# Reading an antibody interface on mS25, one change at a time

## The starting design and how it sits

The target is mS25, a protein of the small subunit of the mitochondrial ribosome; the sequence used may be one domain of it.

Target sequence: MPMKGRFPVRRTLQYLGQGGVVFKDAVKVMTVNYNTHGERGEGARKFVFFNVPQIQYRNPWVQIMLFKNMTPSPFLRFYLGA

The binder is an antibody Fv with a heavy chain (HC) and a light chain (LC), each numbered sequentially as shown.

Starting design: VH: QVQLVQSGAEVKKPGSSVKVSCKASGGSFSYSAYSWVRQAPGQGLEWMGWIIPKLDMVNYAQKFQGRVIITADESSNTAYMELNSLKSEDTAVYYCAKNPQEKFGKLITIDPLILDIWGQGTMVTVSS VL: DIVLTQTPLSLPVSLGDQASISCRSSQSLPDYNGIPDVHWYLQKPGQSPKLLIYKISNRASGVPDRFSGSGSGTDFTLKISRVEAEDLGVYFCSQSFITFTVTFGAGTKLELK

Folding the sequences together gives this model.
């Protein structure tokens, strides 16, 4: 049975600190469009589940917006300095 | 608390256009999703489309494709719905509605197809 | 297209009664990695609709616990354990599955006998 909806290690500080993504200071907002269902886009669902928490931890100044179930294909956008 | 305030009632002739406004207060406008829903007198609810202002993205119900234009102005925190080529069948109350948000620090999750906060409605009457 | 069929269209009650409203979809609404996107709204006379229940069974903020939702597949139910005067109005179910759009049922009018 696949595990539902939880991080494997409950987002421990050790896990969160292992993220390799550190944005430049100019990056202010990251938006993620993804779908919670369907076979296409599993990579984006995994990105949201596993990687976004690490990105948030390493980049606390970045506003992260997750838009669920709006578009057939997932995508990312970045917004620089407002 | 977030409020949506819509423009006033309008009386229009067939063939003309109407543009209804929806001003948001008390919350983030640009990253929210705004839907438009109409209700003809004594009838049910009919979804027309949504916009996400920051992404400049819209989606329209097939029935209204080609007649409806949904826009937003981030500087005034206002969404707009314009319906063209009006017919008597377009007589209805037009509502704007906003998604819920789940916030965890600087992480915000948007579920744009859930209509949490509704405006007061705008009556549009189409008669000759 | 997904069609939502609500029954009954009119539900006369006395205050204090238990009420049950059905919403049936024309095709199964799958529970992939979560709860299907079926929601319930109440429109009181002369008012805008308001969200009552989202994703089958979650009460929106400020909604009393006498409201509950359930269902799966094609069959979804809204229950009111003890009807109060403020509960009168028209109940709409909705879905937002697959097409990235919103579809509403025709409504169920909860009214006094």
């Amino acid at each position: 049975m696949p595990m539902k909806g939880r991080f494997p290690v409950r987002r421990t500080l050790q896990y969160l600190g292992q993220g390799g993504v550190v944005f430049k200071d100019a990056v202010k907002v990251m938006t993620v469009n993804y779908n919670t269902h369907g076979e296409r886009g599993e990579g984006a669902r995994k990105f949201v589940f596993f990687n976004v928490p690490q990105i948030q931890y390493r980049n606390p100044w970045v506003q992260i917006m997750l838009f669920k179930n709006m578009t057939p294909s997932p995508f990312l956008r970045f917004y620089l300095g407002a | 608390q977030v409020q949506l305030v819509q423009s006033g009632a309008e009386v229009k002739k067939p063939g003309s256009s109407v543009k209804v406004s929806c001003k948001a207060s008390g919350g983030s406008f640009s990253y929210s999703a705004y839907s438009w829903v109409r209700q003809a007198p004594g009838q049910g609810l009919e979804w027309m489309g949504w916009i996400i202002p920051k992404l400049d993205m819209v989606n329209y119900a097939q029935k209204f494709q080609g007649r409806v234009i949904i826009t937003a102005d981030e500087s005034s925190n206002t969404a707009y719905m314009e319906l063209n080529s009006l017919k008597s069948e377009d007589t209805a109350v037009y509502y704007c509605a906003k998604n819920p948000q789940e916030k965890f620090g600087k992480l915000i999750t948007i579920d744009p197809l859930i209509l949490d906060i509704w405006g007061q409605g705008t009556m549009v009457t189409v008669s000759s | 297209d997904i069609v939502l069929t609500q029954t009954p269209l009119s539900l006369p009650v006395s205050l204090g009664d238990q009420a049950s409203i059905s919403c049936r979809s024309s095709q199964s609404l799958p529970d992939y990695n979560g709860i299907p996107d079926v929601h319930w709204y109440l429109q009181k006379p002369g008012q805008s609709p308001k969200l009552l229940i989202y994703k089958i069974s979650n009460r929106a903020s400020g909604v009393p616990d006498r409201f509950s939702g359930s269902g799966s597949g094609t069959d979804f139910t809204l229950k009111i354990s003890r009807v109060e005067a403020e509960d009168l109005g028209v109940y709409f179910c909705s879905q937002s599955f697959i097409t990235f759009t919103v579809t509403f049922g025709a409504g169920t009018k909860l009214e006094l006998k």

Every structure and every binding outcome below comes from computation; nothing has been measured at the bench.

The heavy chain does most of the work. Its CDR-H3 runs along target residues Q63 to K68, with backbone-to-backbone hydrogen bonds from HC K106, I108 and I110. Around that strand-like pairing, HC L107 packs on target I64 and L66, HC K106 on W61, V62 and Q63, and HC D111 forms a salt bridge with K68. HC F104 adds a backbone hydrogen bond to Q56. From CDR-H1, HC Y31 packs on V29 and M65. From CDR-H2, HC L55 covers T31, F67 and Y79, while HC K54 lies on Y79. The light chain sits at the edge: LC F100 packs on N35, N69, M70, T71 and P72, and LC Y32 and F97 both rest on H37.

This design is the first parent. A mutant replaces it only if it is predicted to bind better.

## HC K106→I with LC F100→Y

What happens when the charged HC K106 in CDR-H3 becomes greasy isoleucine, while LC F100 in CDR-L3 gains a hydroxyl as tyrosine?

The mutant is a poorer predicted binder, so the parent stays. HC K106 packs on target W61, V62 and Q63; I106 packs on Q56 instead and keeps only the backbone hydrogen bond to Q63, losing the backbone pairing with I64. LC Y100 holds N69, M70, T71 and P72 but lets go of N35. Losing lysine's charge and length may hurt, though the two changes cannot be separated here.

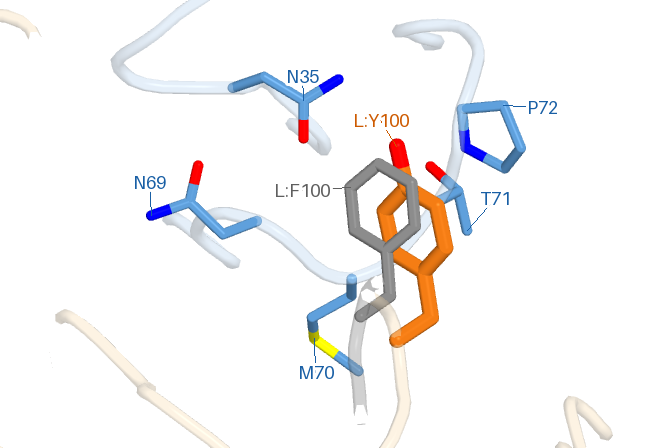
Close-up of LC F100→Y, old side chain gray and new one orange, with target N35, N69, M70, T71 and P72 in blue. Dashes in these pictures mark polar contacts in a single prediction; the description keeps to bonds found in a majority of the models.

## HC L55→A with HC K106→T

Can CDR-H2 manage with a tiny alanine for HC L55, if HC K106 in CDR-H3 also shrinks to threonine?

Predicted affinity falls, and the parent is kept. Leucine 55 packs on target T31, F67 and Y79; alanine loses all three and retains only its backbone hydrogen bond to R77. At 106, lysine's packing on W61, V62 and Q63 disappears, although the threonine side chain hydrogen-bonds to the backbone of V62 and both backbone links survive. The likely cost is lost hydrophobic surface at 55, shortened reach at 106, or both.

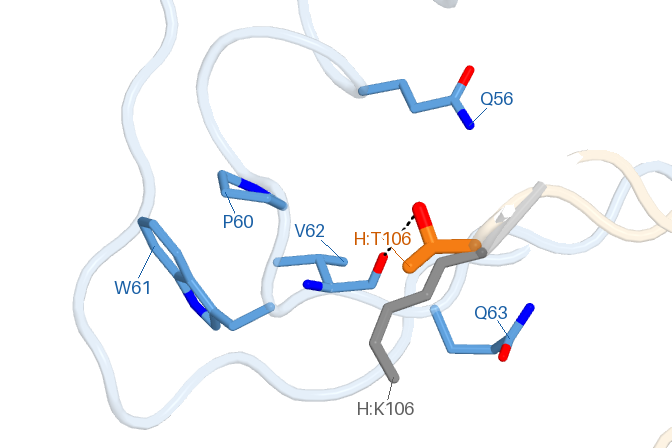
Close-up of HC K106→T with target Q56, P60, W61, V62 and Q63.

## HC L107→Y with HC L113→M

Would a large aromatic ring suit HC position 107 in CDR-H3, with HC L113, further along the same loop, changed to methionine?

The calculation disfavors this mutant, and the parent is unchanged. Leucine 107 packs on target I64 and L66. Tyrosine keeps I64, loses L66, and reaches across to V52, P53 and Q56. Nearby, HC K106 comes away from W61 and V62, and HC F104 loses its backbone hydrogen bond to Q56. At 113, both side chains merely graze N69. A plausible reading is that the ring is too big for this spot and unsettles its neighbors.

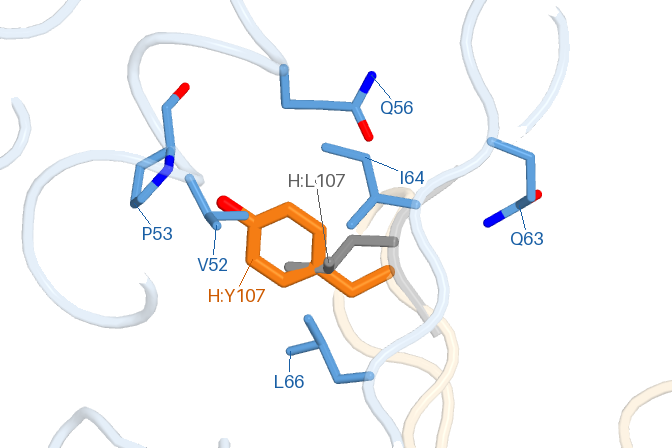
Close-up of HC L107→Y with target V52, P53, Q56, Q63, I64 and L66.

## HC K106→S with HC D111→S

Two charged CDR-H3 residues, HC K106 and HC D111, both become small, neutral serine. Does the interface tolerate that?

It does not: the modelled interface deteriorates, and the parent remains. Serine 106 keeps the backbone hydrogen bonds to target Q63 and I64 but none of lysine's packing. Serine 111 gives up the salt bridge with K68 and makes only glancing contact with K68 and M70. Losing a negative charge opposite a target lysine is a reasonable suspect, but the paired change at 106 shares the blame.

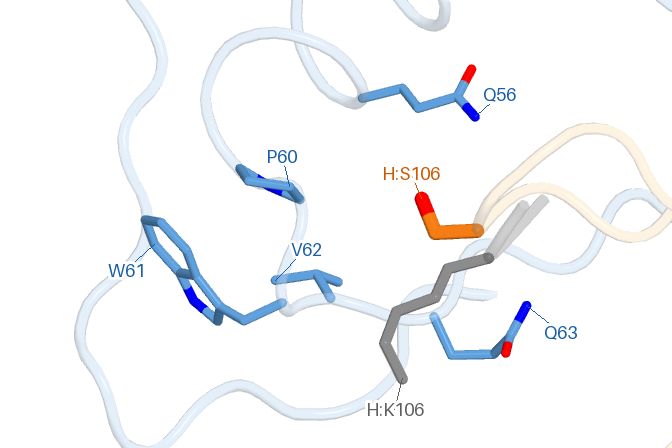
Close-up of HC K106→S with target Q56, P60, W61, V62 and Q63.

## HC F104→V with LC D37→N

HC F104 touches the target through its backbone. Does it matter if the side chain shrinks to valine, while LC D37 in CDR-L1 loses its charge as asparagine?

The mutant is a poorer predicted binder; the parent holds. The backbone hydrogen bond from HC 104 to target Q56 is gone, leaving a faint contact with the same residue. LC 37 skims N69 before and after. The missing hydrogen bond may contribute, but the contacts do not settle which change is responsible.

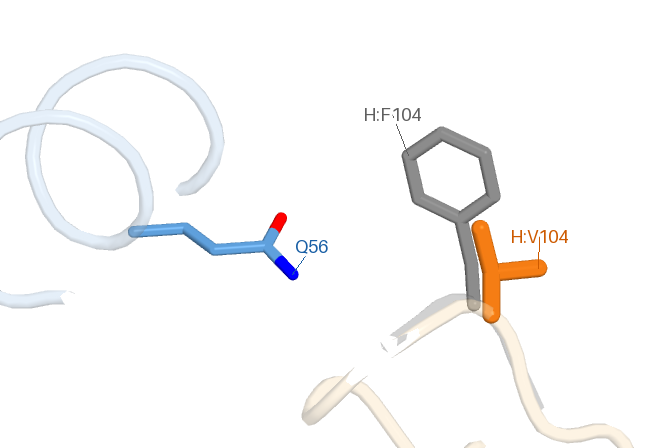
Close-up of HC F104→V with target Q56.

## HC K54→F with LC F100→T

What if CDR-H2 gains an aromatic ring at HC K54 while the light chain loses one, with LC F100 becoming threonine?

The two designs come out level, so the parent stays. Lysine 54 packs only on target Y79; phenylalanine covers V29, T31, M65 and Y79. Meanwhile LC T100 has no lasting contact, where phenylalanine touched five target residues. HC Y31 also slips from V29 to Q63. Gains at one site may offset losses at the other, but the pairing hides each one's size.

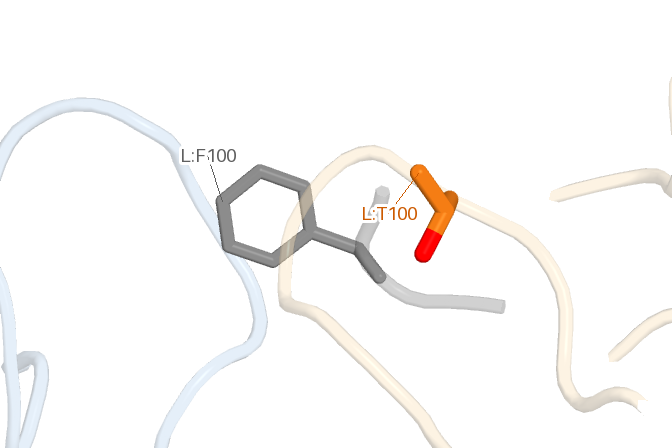
Close-up of LC F100→T, the old binder laid onto the new pose, with no target residue close enough to be drawn.

## HC F104→D with LC Y32→G

Can HC position 104 take a negative charge, and can LC Y32 in CDR-L1 lose its side chain altogether as glycine?

Predicted affinity stays about where it was, and the parent is retained. Aspartate 104 preserves the backbone hydrogen bond to target Q56, which does not depend directly on the side chain. LC Y32 packs on H37, whereas glycine only brushes it. That contact may therefore matter little, unless the change at 104 compensates.

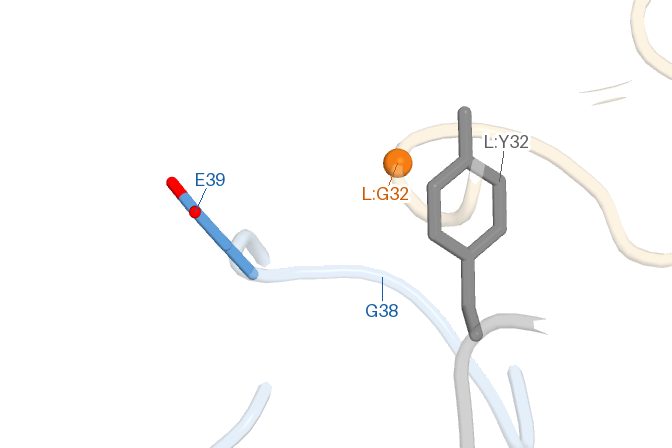
Close-up of LC Y32→G, the old binder laid onto the new pose, with target G38 and E39.

## HC L55→I with HC L107→W

Here HC L55 takes the branched shape of isoleucine, and HC L107 becomes tryptophan, the largest side chain. Is more surface at 107 an advantage?

The calculation says no: this is a poorer predicted binder than the parent, which carries on. Tryptophan keeps target I64 and L66 and adds V52, P53 and Q56, yet HC K106 leaves W61 and V62, and HC F104 loses its link to Q56. Isoleucine 55 drops F67 and the backbone hydrogen bond to R77. Bulk at 107 again looks unhelpful, though the change at 55 may also cost something.

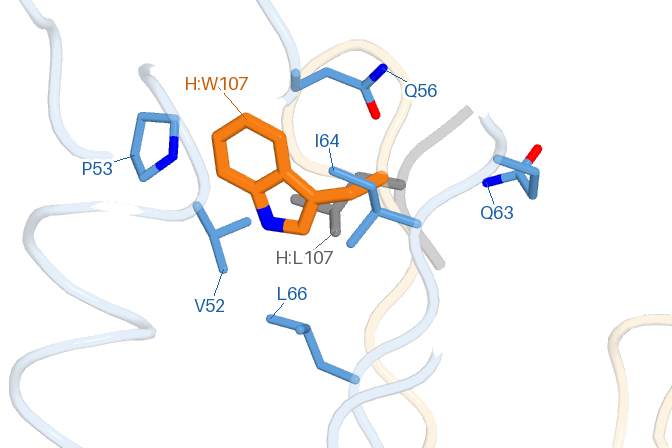
Close-up of HC L107→W with target V52, P53, Q56, Q63, I64 and L66.

## HC L107→Q with LC F97→Y

If size is one variable at HC 107, polarity is another. How does glutamine do there, with LC F97 in CDR-L3 changed to tyrosine?

The modelled interface deteriorates, leaving the parent in place. Glutamine packs on target L66 but no longer on I64, and HC K106 loses its backbone pairing with I64. LC 97 packs on H37 either way. A polar side chain is probably a weak match for the greasy pair I64 and L66.

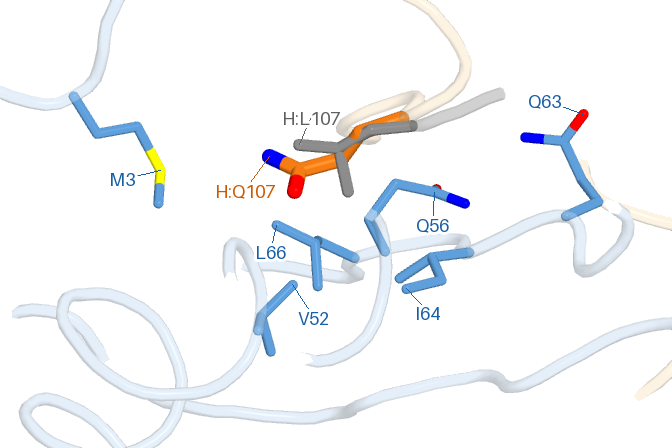
Close-up of HC L107→Q with target M3, V52, Q56, Q63, I64 and L66.

## HC Y31→W with HC L113→K

Does a broader aromatic at HC Y31 in CDR-H1 help, when HC L113 also becomes a positively charged lysine?

The mutant matches the parent without surpassing it, so nothing is carried forward. Tryptophan keeps target V29 and M65 and adds T31 and Y79, but HC L55 lets go of T31. Position 113 still only grazes N69. The new contacts may partly replace old ones, which would explain the lack of net gain.

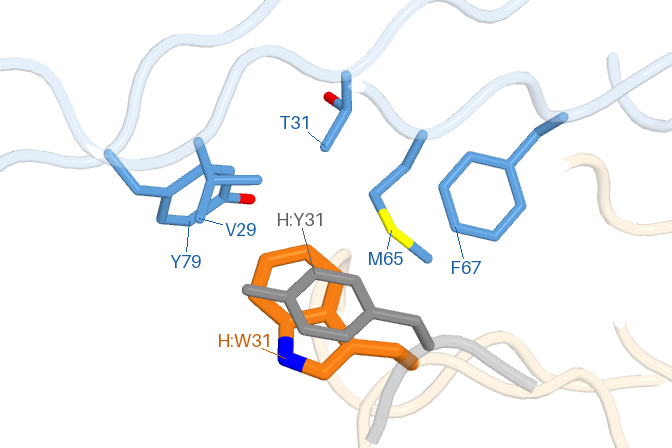
Close-up of HC Y31→W with target V29, T31, M65, F67 and Y79.

## HC L113→R with LC D37→T

Could a longer, charged arginine at HC 113 find a firmer hold, with LC D37 turned into neutral threonine?

It finds one, yet the mutant is on a par with the parent, which stays. The arginine side chain hydrogen-bonds to the backbone of target N69 and packs on M70, while LC T37 loses even the slight touch on N69. The whole pose shifts, and HC W50 and I52 come off M70. The new hold may simply be paid for elsewhere.

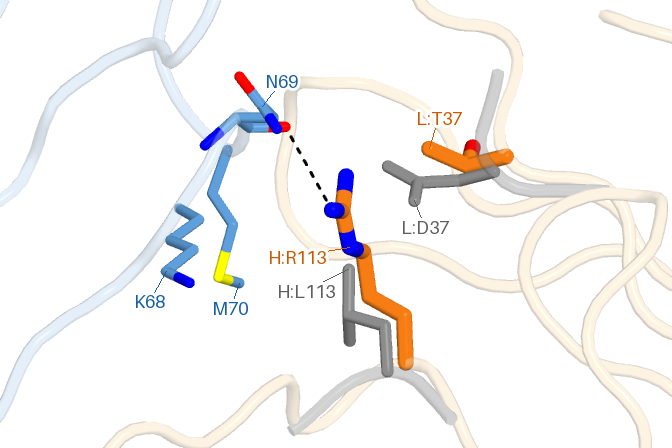
Close-up of HC L113→R and LC D37→T, the old binder laid onto the new pose, with target K68, N69 and M70.

## HC K54→R with HC L107→I

Now two conservative changes: HC K54 keeps its positive charge as arginine, and HC L107 stays greasy and similar in size as isoleucine. Is that enough to matter?

Yes, this mutant is a better predicted binder and becomes the new parent. Isoleucine 107 keeps target I64 and L66 and adds Q56. Arginine 54 packs on Y79, as lysine did. HC K106 leaves W61 and V62, but its side chain now hydrogen-bonds to the backbone of P60. HC F104 loses its backbone hydrogen bond to Q56, so that bond is not essential. A compact hydrophobic residue at 107 seems to fit, although arginine 54 may share the credit.

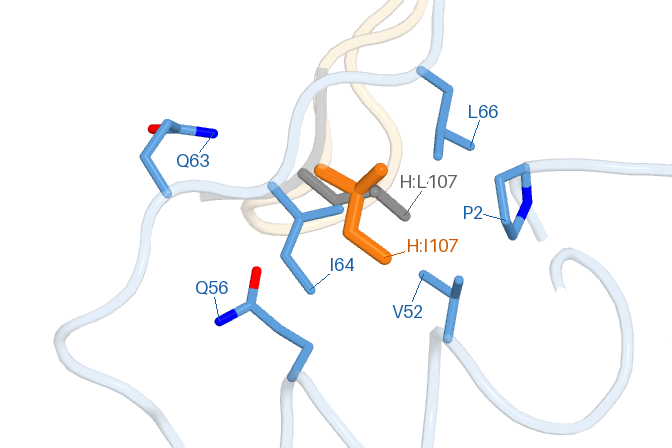
Close-up of HC L107→I with target P2, V52, Q56, Q63, I64 and L66.

## HC Y31→F with HC F104→I

In the new parent, HC Y31 packs on target V29, T31, M65 and F67, and HC F104 has no lasting contact. What follows if Y31 loses its hydroxyl and F104 becomes isoleucine?

The calculation favors this mutant, and it takes over as the parent. Phenylalanine 31 keeps all four contacts and adds Y79. Isoleucine 104 still touches nothing steadily. On the light chain, D37 gains a hydrogen bond to N69 while F100 leaves H37. A less polar ring may suit this largely greasy patch, but any effect of isoleucine 104 is not isolated.

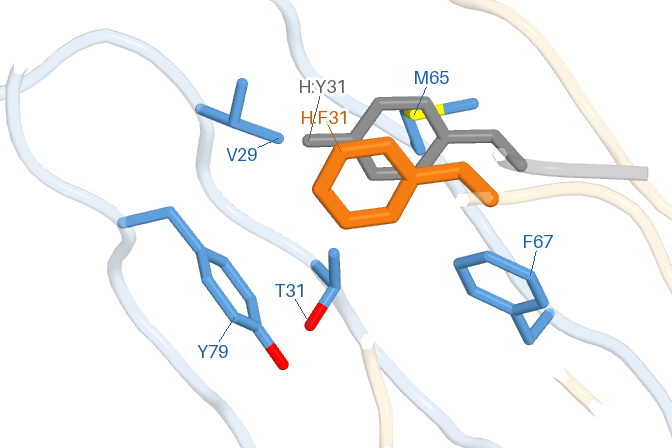
Close-up of HC Y31→F with target V29, T31, M65, F67 and Y79.

## HC A33→V with HC K106→R

Does filling space at HC A33 in CDR-H1 help, while HC K106 swaps one positive charge for another as arginine?

Prediction puts the mutant level with the parent, which is kept. Valine 33 packs on target F67 and M70, where alanine had no steady contact. Arginine 106 keeps both hydrogen bonds, to the backbone of P60 and from its own backbone to Q63, and adds packing on Q56. Against that, HC F31 loses F67 and LC D37 loses its bond to N69. Keeping the charge at 106 appears tolerable.

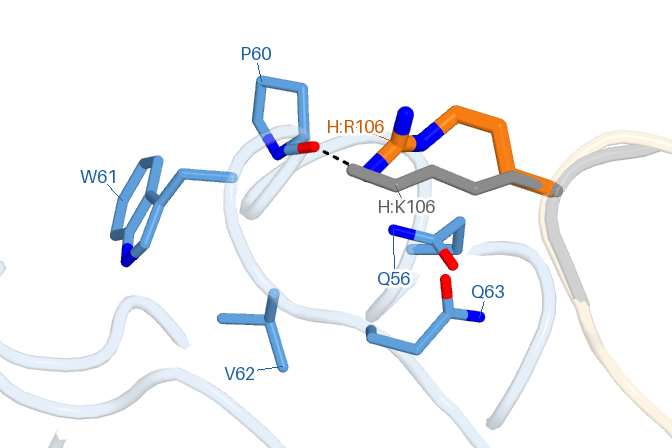
Close-up of HC K106→R with target Q56, P60, W61, V62 and Q63.

## HC E102→R with LC N33→E

Finally, two residues without steady contacts change their charge: HC E102 in CDR-H3 becomes arginine, and LC N33 in CDR-L1 becomes glutamate. Does either find a partner?

There is no clear predicted change, and the parent stands. Arginine 102 ends up near target K68, a like charge that should be mildly unfavorable. Glutamate 33 gains packing on T36. These may cancel, but the contacts cannot prove it.

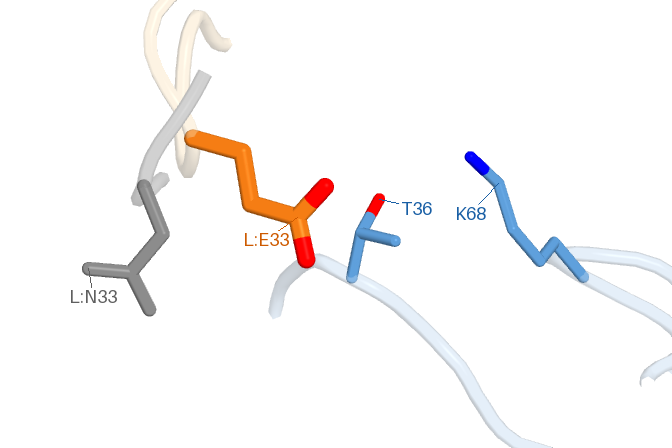
Close-up of LC N33→E with target T36 and K68.

## The best design

The overall best is the parent carrying HC Y31→F, K54→R, F104→I and L107→I. It is a better predicted binder than the starting design, with only moderate confidence in its modelled interface.

Best design: VH: QVQLVQSGAEVKKPGSSVKVSCKASGGSFSFSAYSWVRQAPGQGLEWMGWIIPRLDMVNYAQKFQGRVIITADESSNTAYMELNSLKSEDTAVYYCAKNPQEKIGKIITIDPLILDIWGQGTMVTVSS VL: DIVLTQTPLSLPVSLGDQASISCRSSQSLPDYNGIPDVHWYLQKPGQSPKLLIYKISNRASGVPDRFSGSGSGTDFTLKISRVEAEDLGVYFCSQSFITFTVTFGAGTKLELK

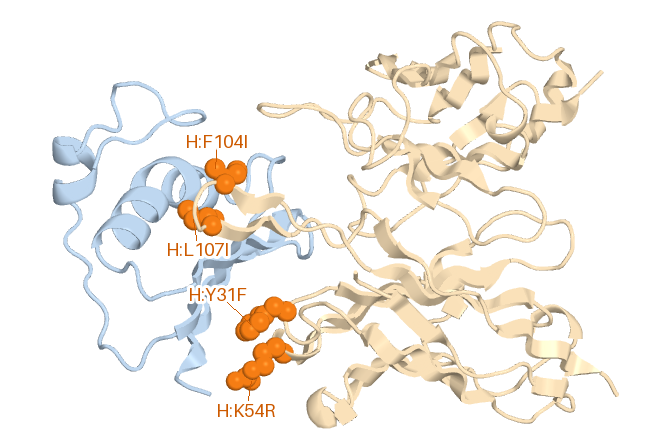
The whole final complex, target pale blue and binder pale orange, with the side chains that differ from the start as orange spheres.

## What this target wants from a binder

The predictions favor a heavy-chain-led interface, with CDR-H3 paired along target Q63 to K68. At HC 107, they favor a compact hydrophobic residue facing I64 and L66: isoleucine appears in an improved design, while tyrosine, tryptophan and glutamine all appear in poorer ones. At HC 31, an aromatic side chain suits V29, T31, M65 and Y79; phenylalanine came with a gain, tryptophan with none.

At HC 106, a long, positively charged side chain looks safest. Isoleucine, threonine and serine each accompanied a loss, whereas arginine held level. Leucine at HC 55 is worth keeping over T31, F67 and Y79, since alanine and isoleucine both came with losses, albeit alongside risky partners. An acidic HC 111 makes sense opposite K68, on the evidence of one paired change.

Other positions are less decisive. HC 54 accepts arginine or phenylalanine, and HC 104 gives mixed results that its contacts do not explain. On the light chain, F100 touches many residues, yet losing those contacts did not clearly lower the prediction. What to avoid is bulk or polarity at HC 107, short or uncharged residues at HC 106, and judging a change by its new contacts alone: several mutants gained contacts without any predicted benefit.